The starting design was a 65-residue minibinder of three helices, modelled against the regulatory protein MarR from Sphingobium.

Target sequence: MLTKRTNWVQDAIQSALEANGVSSLTRGQLFVIANVAAGETRAADIARNLGISRQAVSQIIAELAERDFIEVSEDPQDRRVRIVVLKSGLGEGDEICSRIFQEIERELLARIGLRRLKNLYDALEAEWGEPPEIGALSAQDETADGVAIAM

Starting binder sequence: SPARRRLARLGLRVLRLMLRGPKGPFPAAIAFQFFFVAADEDDEERLERYVRTLRKIVERLERAA

Predicted starting complex, target first:
Amino acid sequence: MLTKRTNWVQDAIQSALEANGVSSLTRGQLFVIANVAAGETRAADIARNLGISRQAVSQIIAELAERDFIEVSEDPQDRRVRIVVLKSGLGEGDEICSRIFQEIERELLARIGLRRLKNLYDALEAEWGEPPEIGALSAQDETADGVAIAM
Amino acid sequence: SPARRRLARLGLRVLRLMLRGPKGPFPAAIAFQFFFVAADEDDEERLERYVRTLRKIVERLERAA
């Protein structure tokens, strides 16, 4: 159920990006930009986290910068060191993503109504605790005991 | 696995952030797409690293909200 609803949102985002002429990120681009979004600022650290070469990461950083998703600057304390950060709040990516999220919420509101949408948000914000440790279970409907007690 | 369970919790937090209109909509979209790539990962060591990366993104977005 949750996976199905998550896929629903994924499909909506992908469709909206394509409709707005924004090609999706490649797998490598997504991995690199996720590390930048997590706060990693250096190609060497990103390469170590991903288990790929620094040369490959540097090439991907150049592609993302050319597409205006990230900024590359010099470290003020060492001008030979390049610092990579997300291009925040000013780029086409933020505007398009904001519109996509607003359209998804508006569509859910139209389909399920305010009460159910609010209940969904409340459930997501509730304290779920640690995932349960579920042990081995019996598949009673699959039981090999065809006798099944007198049937 | 423990990493799979942590990934599932993070996925729900990402979905909440996206539906409630986060302060960082581009990083939230990154987190959401990265969740799906992490969910397909078969190598447990890489999965644990991806879960740590995703958690950092989610935590930064939640602090900004």

The binder's first helix lay along the target's C-terminal region, with L12 and L19 against target W128 and Y121, and several arginines paired with glutamates. Its second helix ran across the middle of the site, placing P25 near target C97 and F101, I30 against target I33 and A34, and F34 and V37 against target F31. The third helix covered target A34, A37 and A38 and formed a salt bridge from K56 to target E40.

All structures and outcomes here were computed rather than measured, with the effect of each substitution inferred from how a predictive model rated the interface. Each trial was compared with the parent, the best design up to that point.

## Trial 1: V37D

Under V37D, binding to the target was predicted to be worse. Binder V37, in the second helix, had packed against target L30 and F31. The aspartate kept these neighbours and added a backbone hydrogen bond with target R27, while the binder's P27 and I30 lost touch with target L86. Burying a carboxylate against nonpolar side chains probably cost more than the new bond returned.

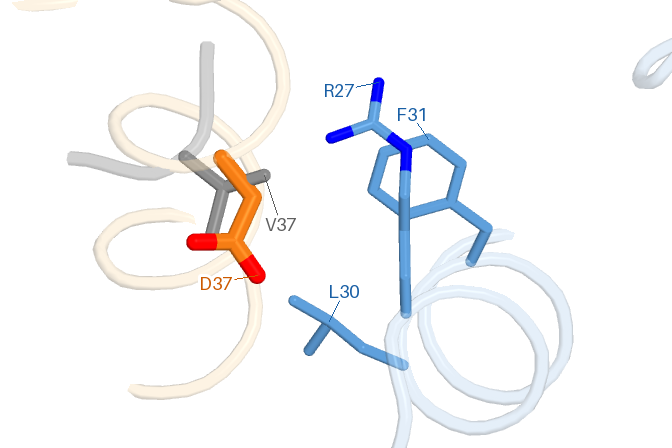
V37D beside target R27, L30 and F31, with the old side chain in gray, the new one in orange and target residues in blue. Only one of the repeated predictions is pictured each time, with dashes for its possible hydrogen bonds; the description keeps to bonds found in a majority of the models.

## Trial 2: Q33E

The binder was changed by Q33E, and the predicted result was impaired binding. Binder Q33, in the middle of the second helix, rested on target L30. Glutamate preserved that contact and formed a hydrogen bond to target Q14. The two side chains have nearly the same shape, so the likely difficulty was the charge, which is costly to remove from water.

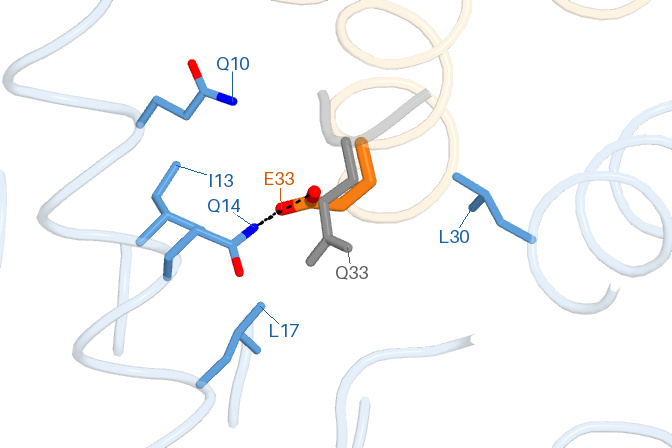
Q33E with target Q10, I13, Q14, L17 and L30.

## Trial 3: A29L

Predicted binding of the target improved after A29L. The alanine, in the binder's second helix, had only grazed target C97 and F101, whereas leucine packed against both. The longer side chain appeared to fill a hydrophobic space left vacant by the methyl group. Although binder F26 lost contact with target G93 and D94, this variant became the parent.

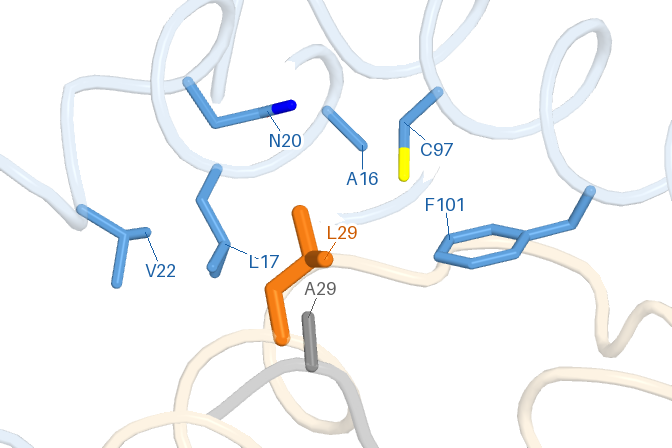
A29L among target A16, L17, N20, V22, C97 and F101.

## Trial 4: F26W

F26W likely made a poorer binder than the parent. Near the start of the binder's second helix, F26 sat against target I33, F69 and L90. Tryptophan retained F69 and L90 but exchanged I33 for C97. This suggested that the larger indole could not settle into the pocket as the phenyl ring had. The substitution was discarded.

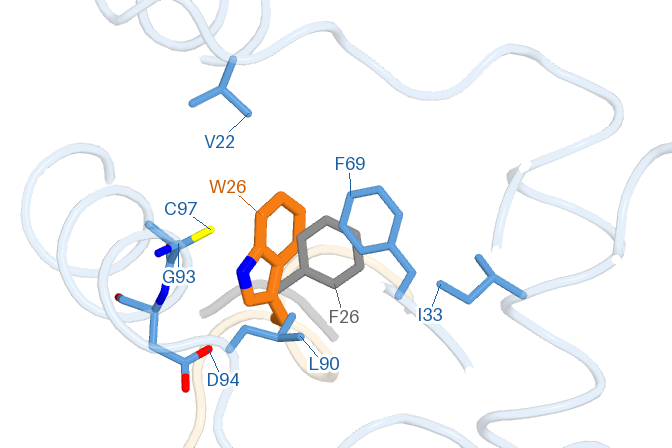
F26W with target V22, I33, F69, L90, G93, D94 and C97.

## Trial 5: R20N

With R20N, recognition of the target was expected to deteriorate. Binder R20, at the end of the first helix, lay against target Y121. Asparagine gave up that packing and made a hydrogen bond to target E125. Arginine probably suited this position because its length let it cover the ring and its charge complemented the nearby glutamate.

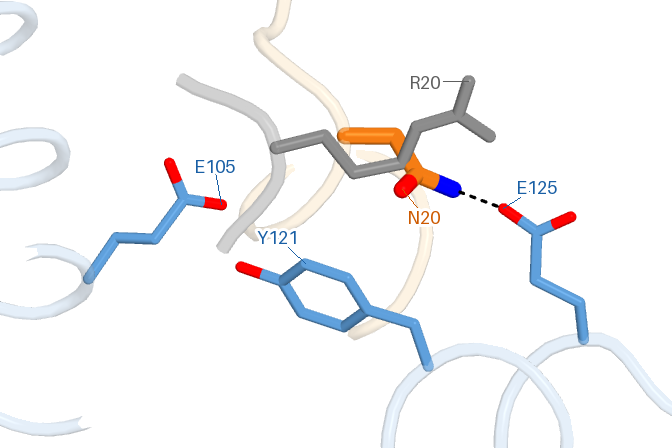
R20N near target E105, Y121 and E125.

## Trial 6: L29D

The L29D variant was set against the parent, and its predicted binding was far inferior. Where binder L29 had packed on target C97 and F101, aspartate only brushed target I13 and F101. The backbone hydrogen bond between binder L19 and target Y121 also disappeared. Together with the alanine comparison, this pointed to a pocket that favored nonpolar bulk and offered little to stabilize a charge.

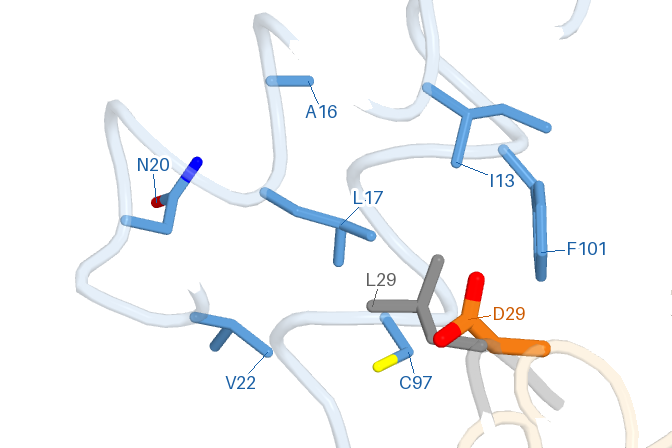
L29D among target I13, A16, L17, N20, V22, C97 and F101.

## Trial 7: M18W

Under M18W, modelled binding was worse. Binder M18, in the first helix, touched target I13 and F101, and tryptophan extended this footprint to target V9 and I104. The contacts alone therefore did not explain the result. One possibility was that flexible methionine fitted the space more comfortably than a broad, rigid ring.

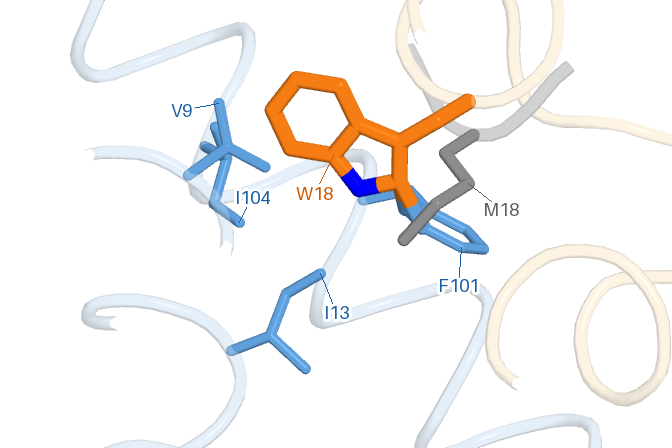
M18W with target V9, I13, F101 and I104.

## Trial 8: K56R

The binder was changed by K56R, with an impairment of predicted binding. Lysine, in the binder's third helix, packed on target A38 and formed a salt bridge with target E40. Arginine did both and added a hydrogen bond to the backbone of A38. Nothing in these contacts accounted for the decline, and the parent kept its lysine.

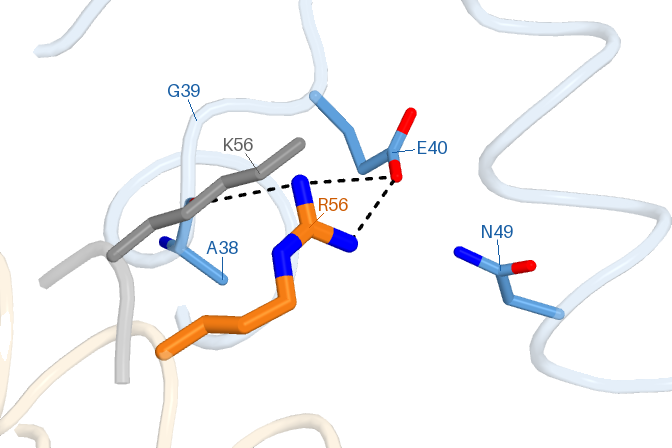
K56R beside target A38, G39, E40 and N49.

## Trial 9: P25V, Y50M and I57F

After P25V, Y50M and I57F together, predicted binding deteriorated sharply. At the start of the binder's second helix, proline had contacted target D94, C97, S98 and F101, of which valine kept only C97 and F101. In the third helix, M50 still met target F31, and F57 still met target A34, A37 and A38. Binder L19 lost its hydrogen bond to target Y121, and binder R20 its packing there. Poorer seating at position 25 or crowding by F57 could have contributed, but the effects could not be separated.

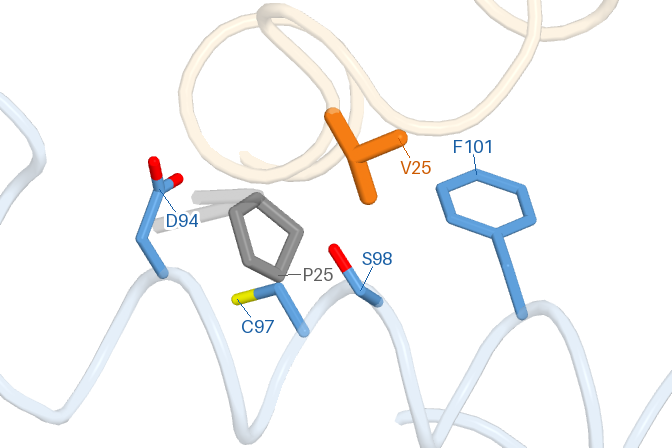
P25V with target D94, C97, S98 and F101.

## Trial 10: F34Y

F34Y likely made a better binder than the parent. The phenylalanine, in the binder's second helix, packed on target F31 and A34. Tyrosine kept both and also reached target L30. No hydrogen bond to the target appeared for the hydroxyl, so the gain may have come from a closer fit of the ring. Y34 was carried forward with L29.

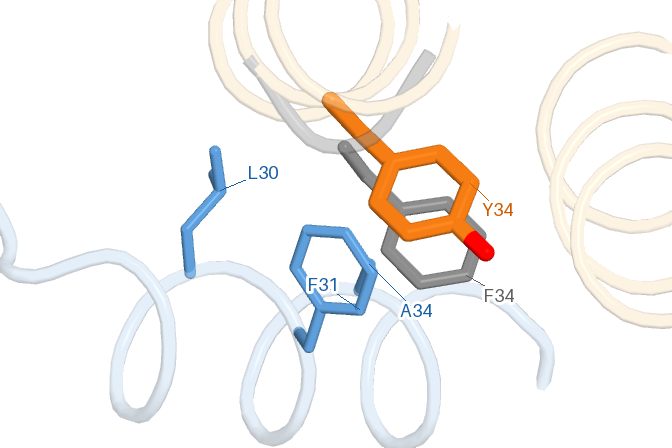
F34Y against target L30, F31 and A34.

## Trial 11: L15M, P27E and E41L

With L15M, P27E and E41L, recognition of the target was predicted to deteriorate. In the binder's first helix, M15 kept the leucine's contact with target L124 but lost target V9. In the second, E27 touched target L86 as proline had. The loop residue E41 had formed a salt bridge with target R27, whereas leucine found no stable partner. Binder I30 and V37 also lost contact with target L86 and L30, respectively. The missing salt bridge and looser packing were both plausible causes.

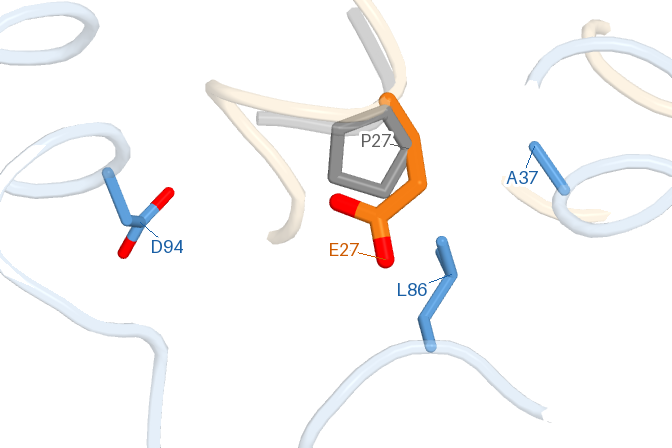
P27E near target A37, L86 and D94.

## Trial 12: G24I

The G24I variant was compared with the parent, and its computed binding was essentially indistinguishable. Position 24 lay in the loop before the binder's second helix, where neither residue made lasting contact with the target. Binder P27 and I30 lost their packing on target L86, and I30 also left target A37, without evident penalty. The parent was retained.

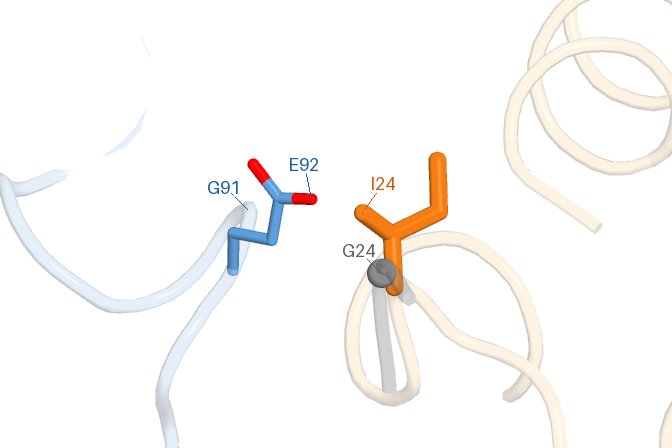
G24I near target G91 and E92.

## Trial 13: P25H

Under P25H, binding was predicted to be worse. In this parent, binder P25 packed on target D94, C97 and S98. Histidine lost all of these and scarcely reached target F101, while binder A28 and I30 parted from target F101 and L86, respectively. Compact proline, which is well suited to the first turn of a helix, probably allowed a closer approach than either histidine or the earlier valine.

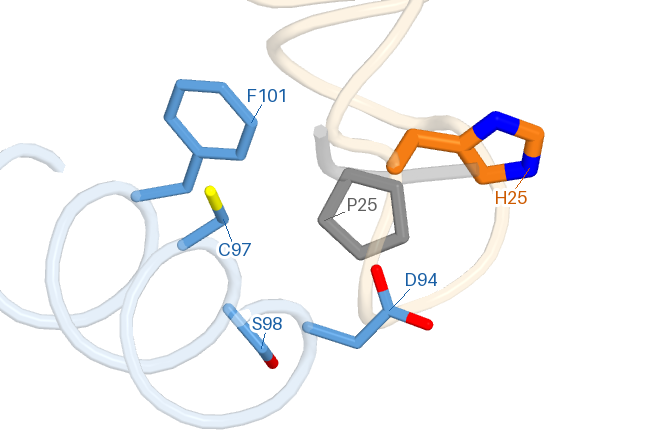
P25H with target D94, C97, S98 and F101.

## Trial 14: L29A, I30V and R60Y

The binder was changed by L29A, I30V and R60Y, and severe impairment was predicted. Binder L29 had packed on target I13, C97 and F101, and binder I30 on target I33, A34, A37 and L86. R60, in the third helix, had touched target A38 and bonded to the backbone of A37. The variant could not be placed reliably on the target, so its contacts were unknown. L29A reversed an earlier gain and probably contributed, but the shares of the other substitutions remained unresolved.

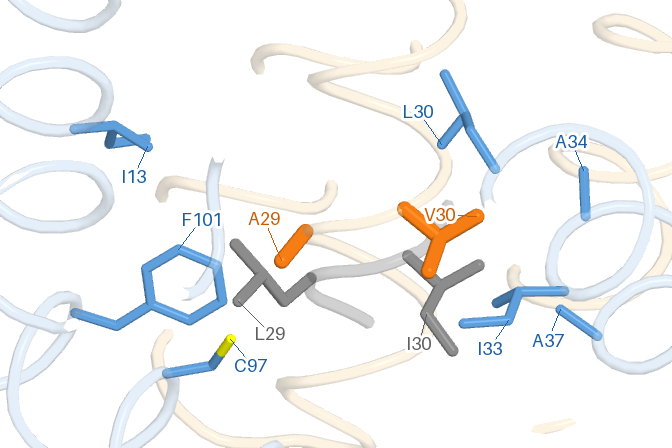
I30V and L29A with target I13, L30, I33, A34, A37, C97 and F101.

## Trial 15: Q33F

Predicted binding deteriorated greatly after Q33F. In this parent, binder Q33 formed hydrogen bonds to target Q10 and Q14 while resting on target L30. With phenylalanine, the model found no dependable arrangement of the complex. The ring could not replace those bonds and may have been too bulky. Since glutamate had also fared worse, the position seemed to prefer a neutral, polar side chain.

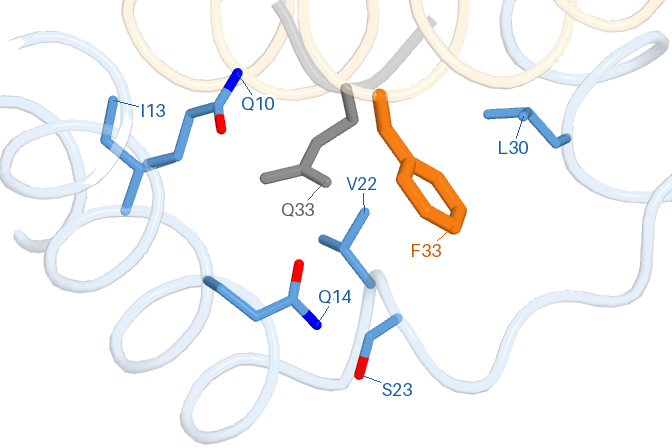
Q33F among target Q10, I13, Q14, V22, S23 and L30.

## Trial 16: P22G, Y50N and K56R

P22G, Y50N and K56R together likely made a far poorer binder than the parent. The binder's loop residue P22 had packed on target F101, a contact that glycine lost. In the third helix, Y50 had covered target F31, whereas asparagine only skimmed target N49. R56 preserved the contacts with target A38 and E40. The binder shifted, and its L29 lost contact with target C97. Uncovering the target phenylalanines was a plausible cause, although K56R had also been unfavorable alone.

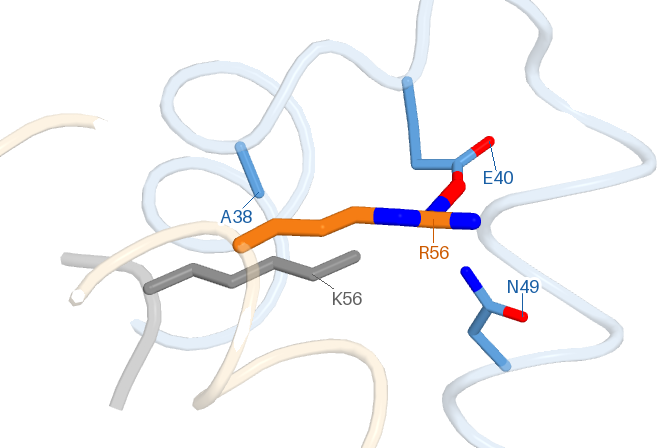
K56R with target A38, E40 and N49.

## Trial 17: R5F, G24I and F36Q

With R5F, G24I and F36Q, recognition of the target was expected to improve. In the binder's first helix, R5 had touched target P131, and phenylalanine packed on both P131 and P132, as aromatic rings often do with prolines. I24 again had no stable partner. In the second helix, F36 had lain against the polar target residues T6, N7 and Q10. Glutamine kept packing on T6 and Q10 and formed hydrogen bonds to T6 and N7.

Elsewhere, binder R9 and F35 gained contacts with target W128 and T6, respectively, while the hydrogen bonds from binder L19 to target Y121 and from binder Q33 to target Q10 were lost. G24I alone had made little difference, which suggested that the gain came from R5F, F36Q or the combination. All three were kept.

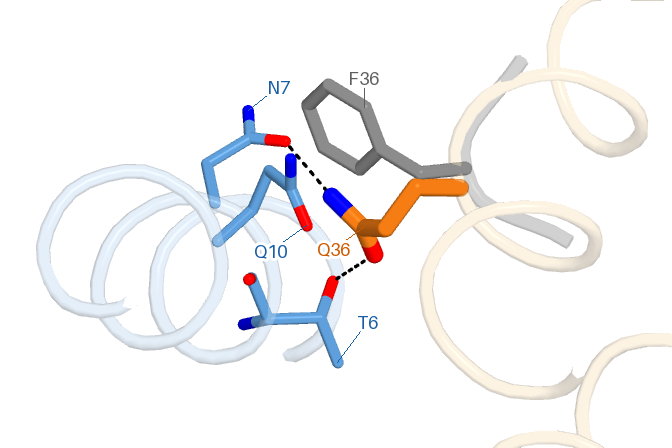
F36Q beside target T6, N7 and Q10.

## What the target favored

The best design carried R5F, G24I, A29L, F34Y and F36Q. Its predicted binding was far better than that of the starting design, and its interface was modelled with confidence.

Final binder sequence: SPARFRLARLGLRVLRLMLRGPKIPFPALIAFQYFQVAADEDDEERLERYVRTLRKIVERLERAA

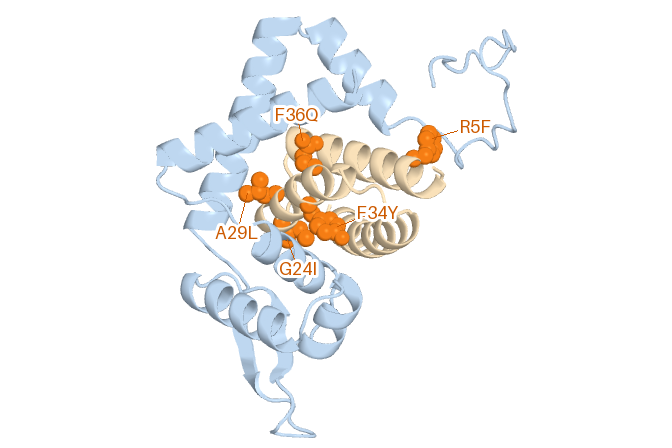
The final complex, with the target in pale blue, the binder in pale orange and the side chains that differ from the start as orange spheres.

The predictions favored a closely fitted, largely hydrophobic interface centred on the binder's second helix. They preferred leucine at position 29 against target I13, C97 and F101, compact proline at 25, phenylalanine at 26, tyrosine at 34 and nonpolar valine at 37. Neutral glutamine suited position 33. On the flanking helices, they preferred flexible methionine at 18, arginine at 20 near target Y121 and E125, and lysine at 56 opposite target E40.

Support was less direct for an aromatic ring at binder position 5, a hydrogen-bonding amide at 36, and the retention of P22, I30 and Y50, since these were changed only in combination. The predictions disfavored acidic residues at 29, 33 and 37, and larger rings at 18, 25, 26 and 33. Added contacts or hydrogen bonds did not reliably improve predicted binding, which seemed to depend more on matching each side chain's size and polarity to its surroundings.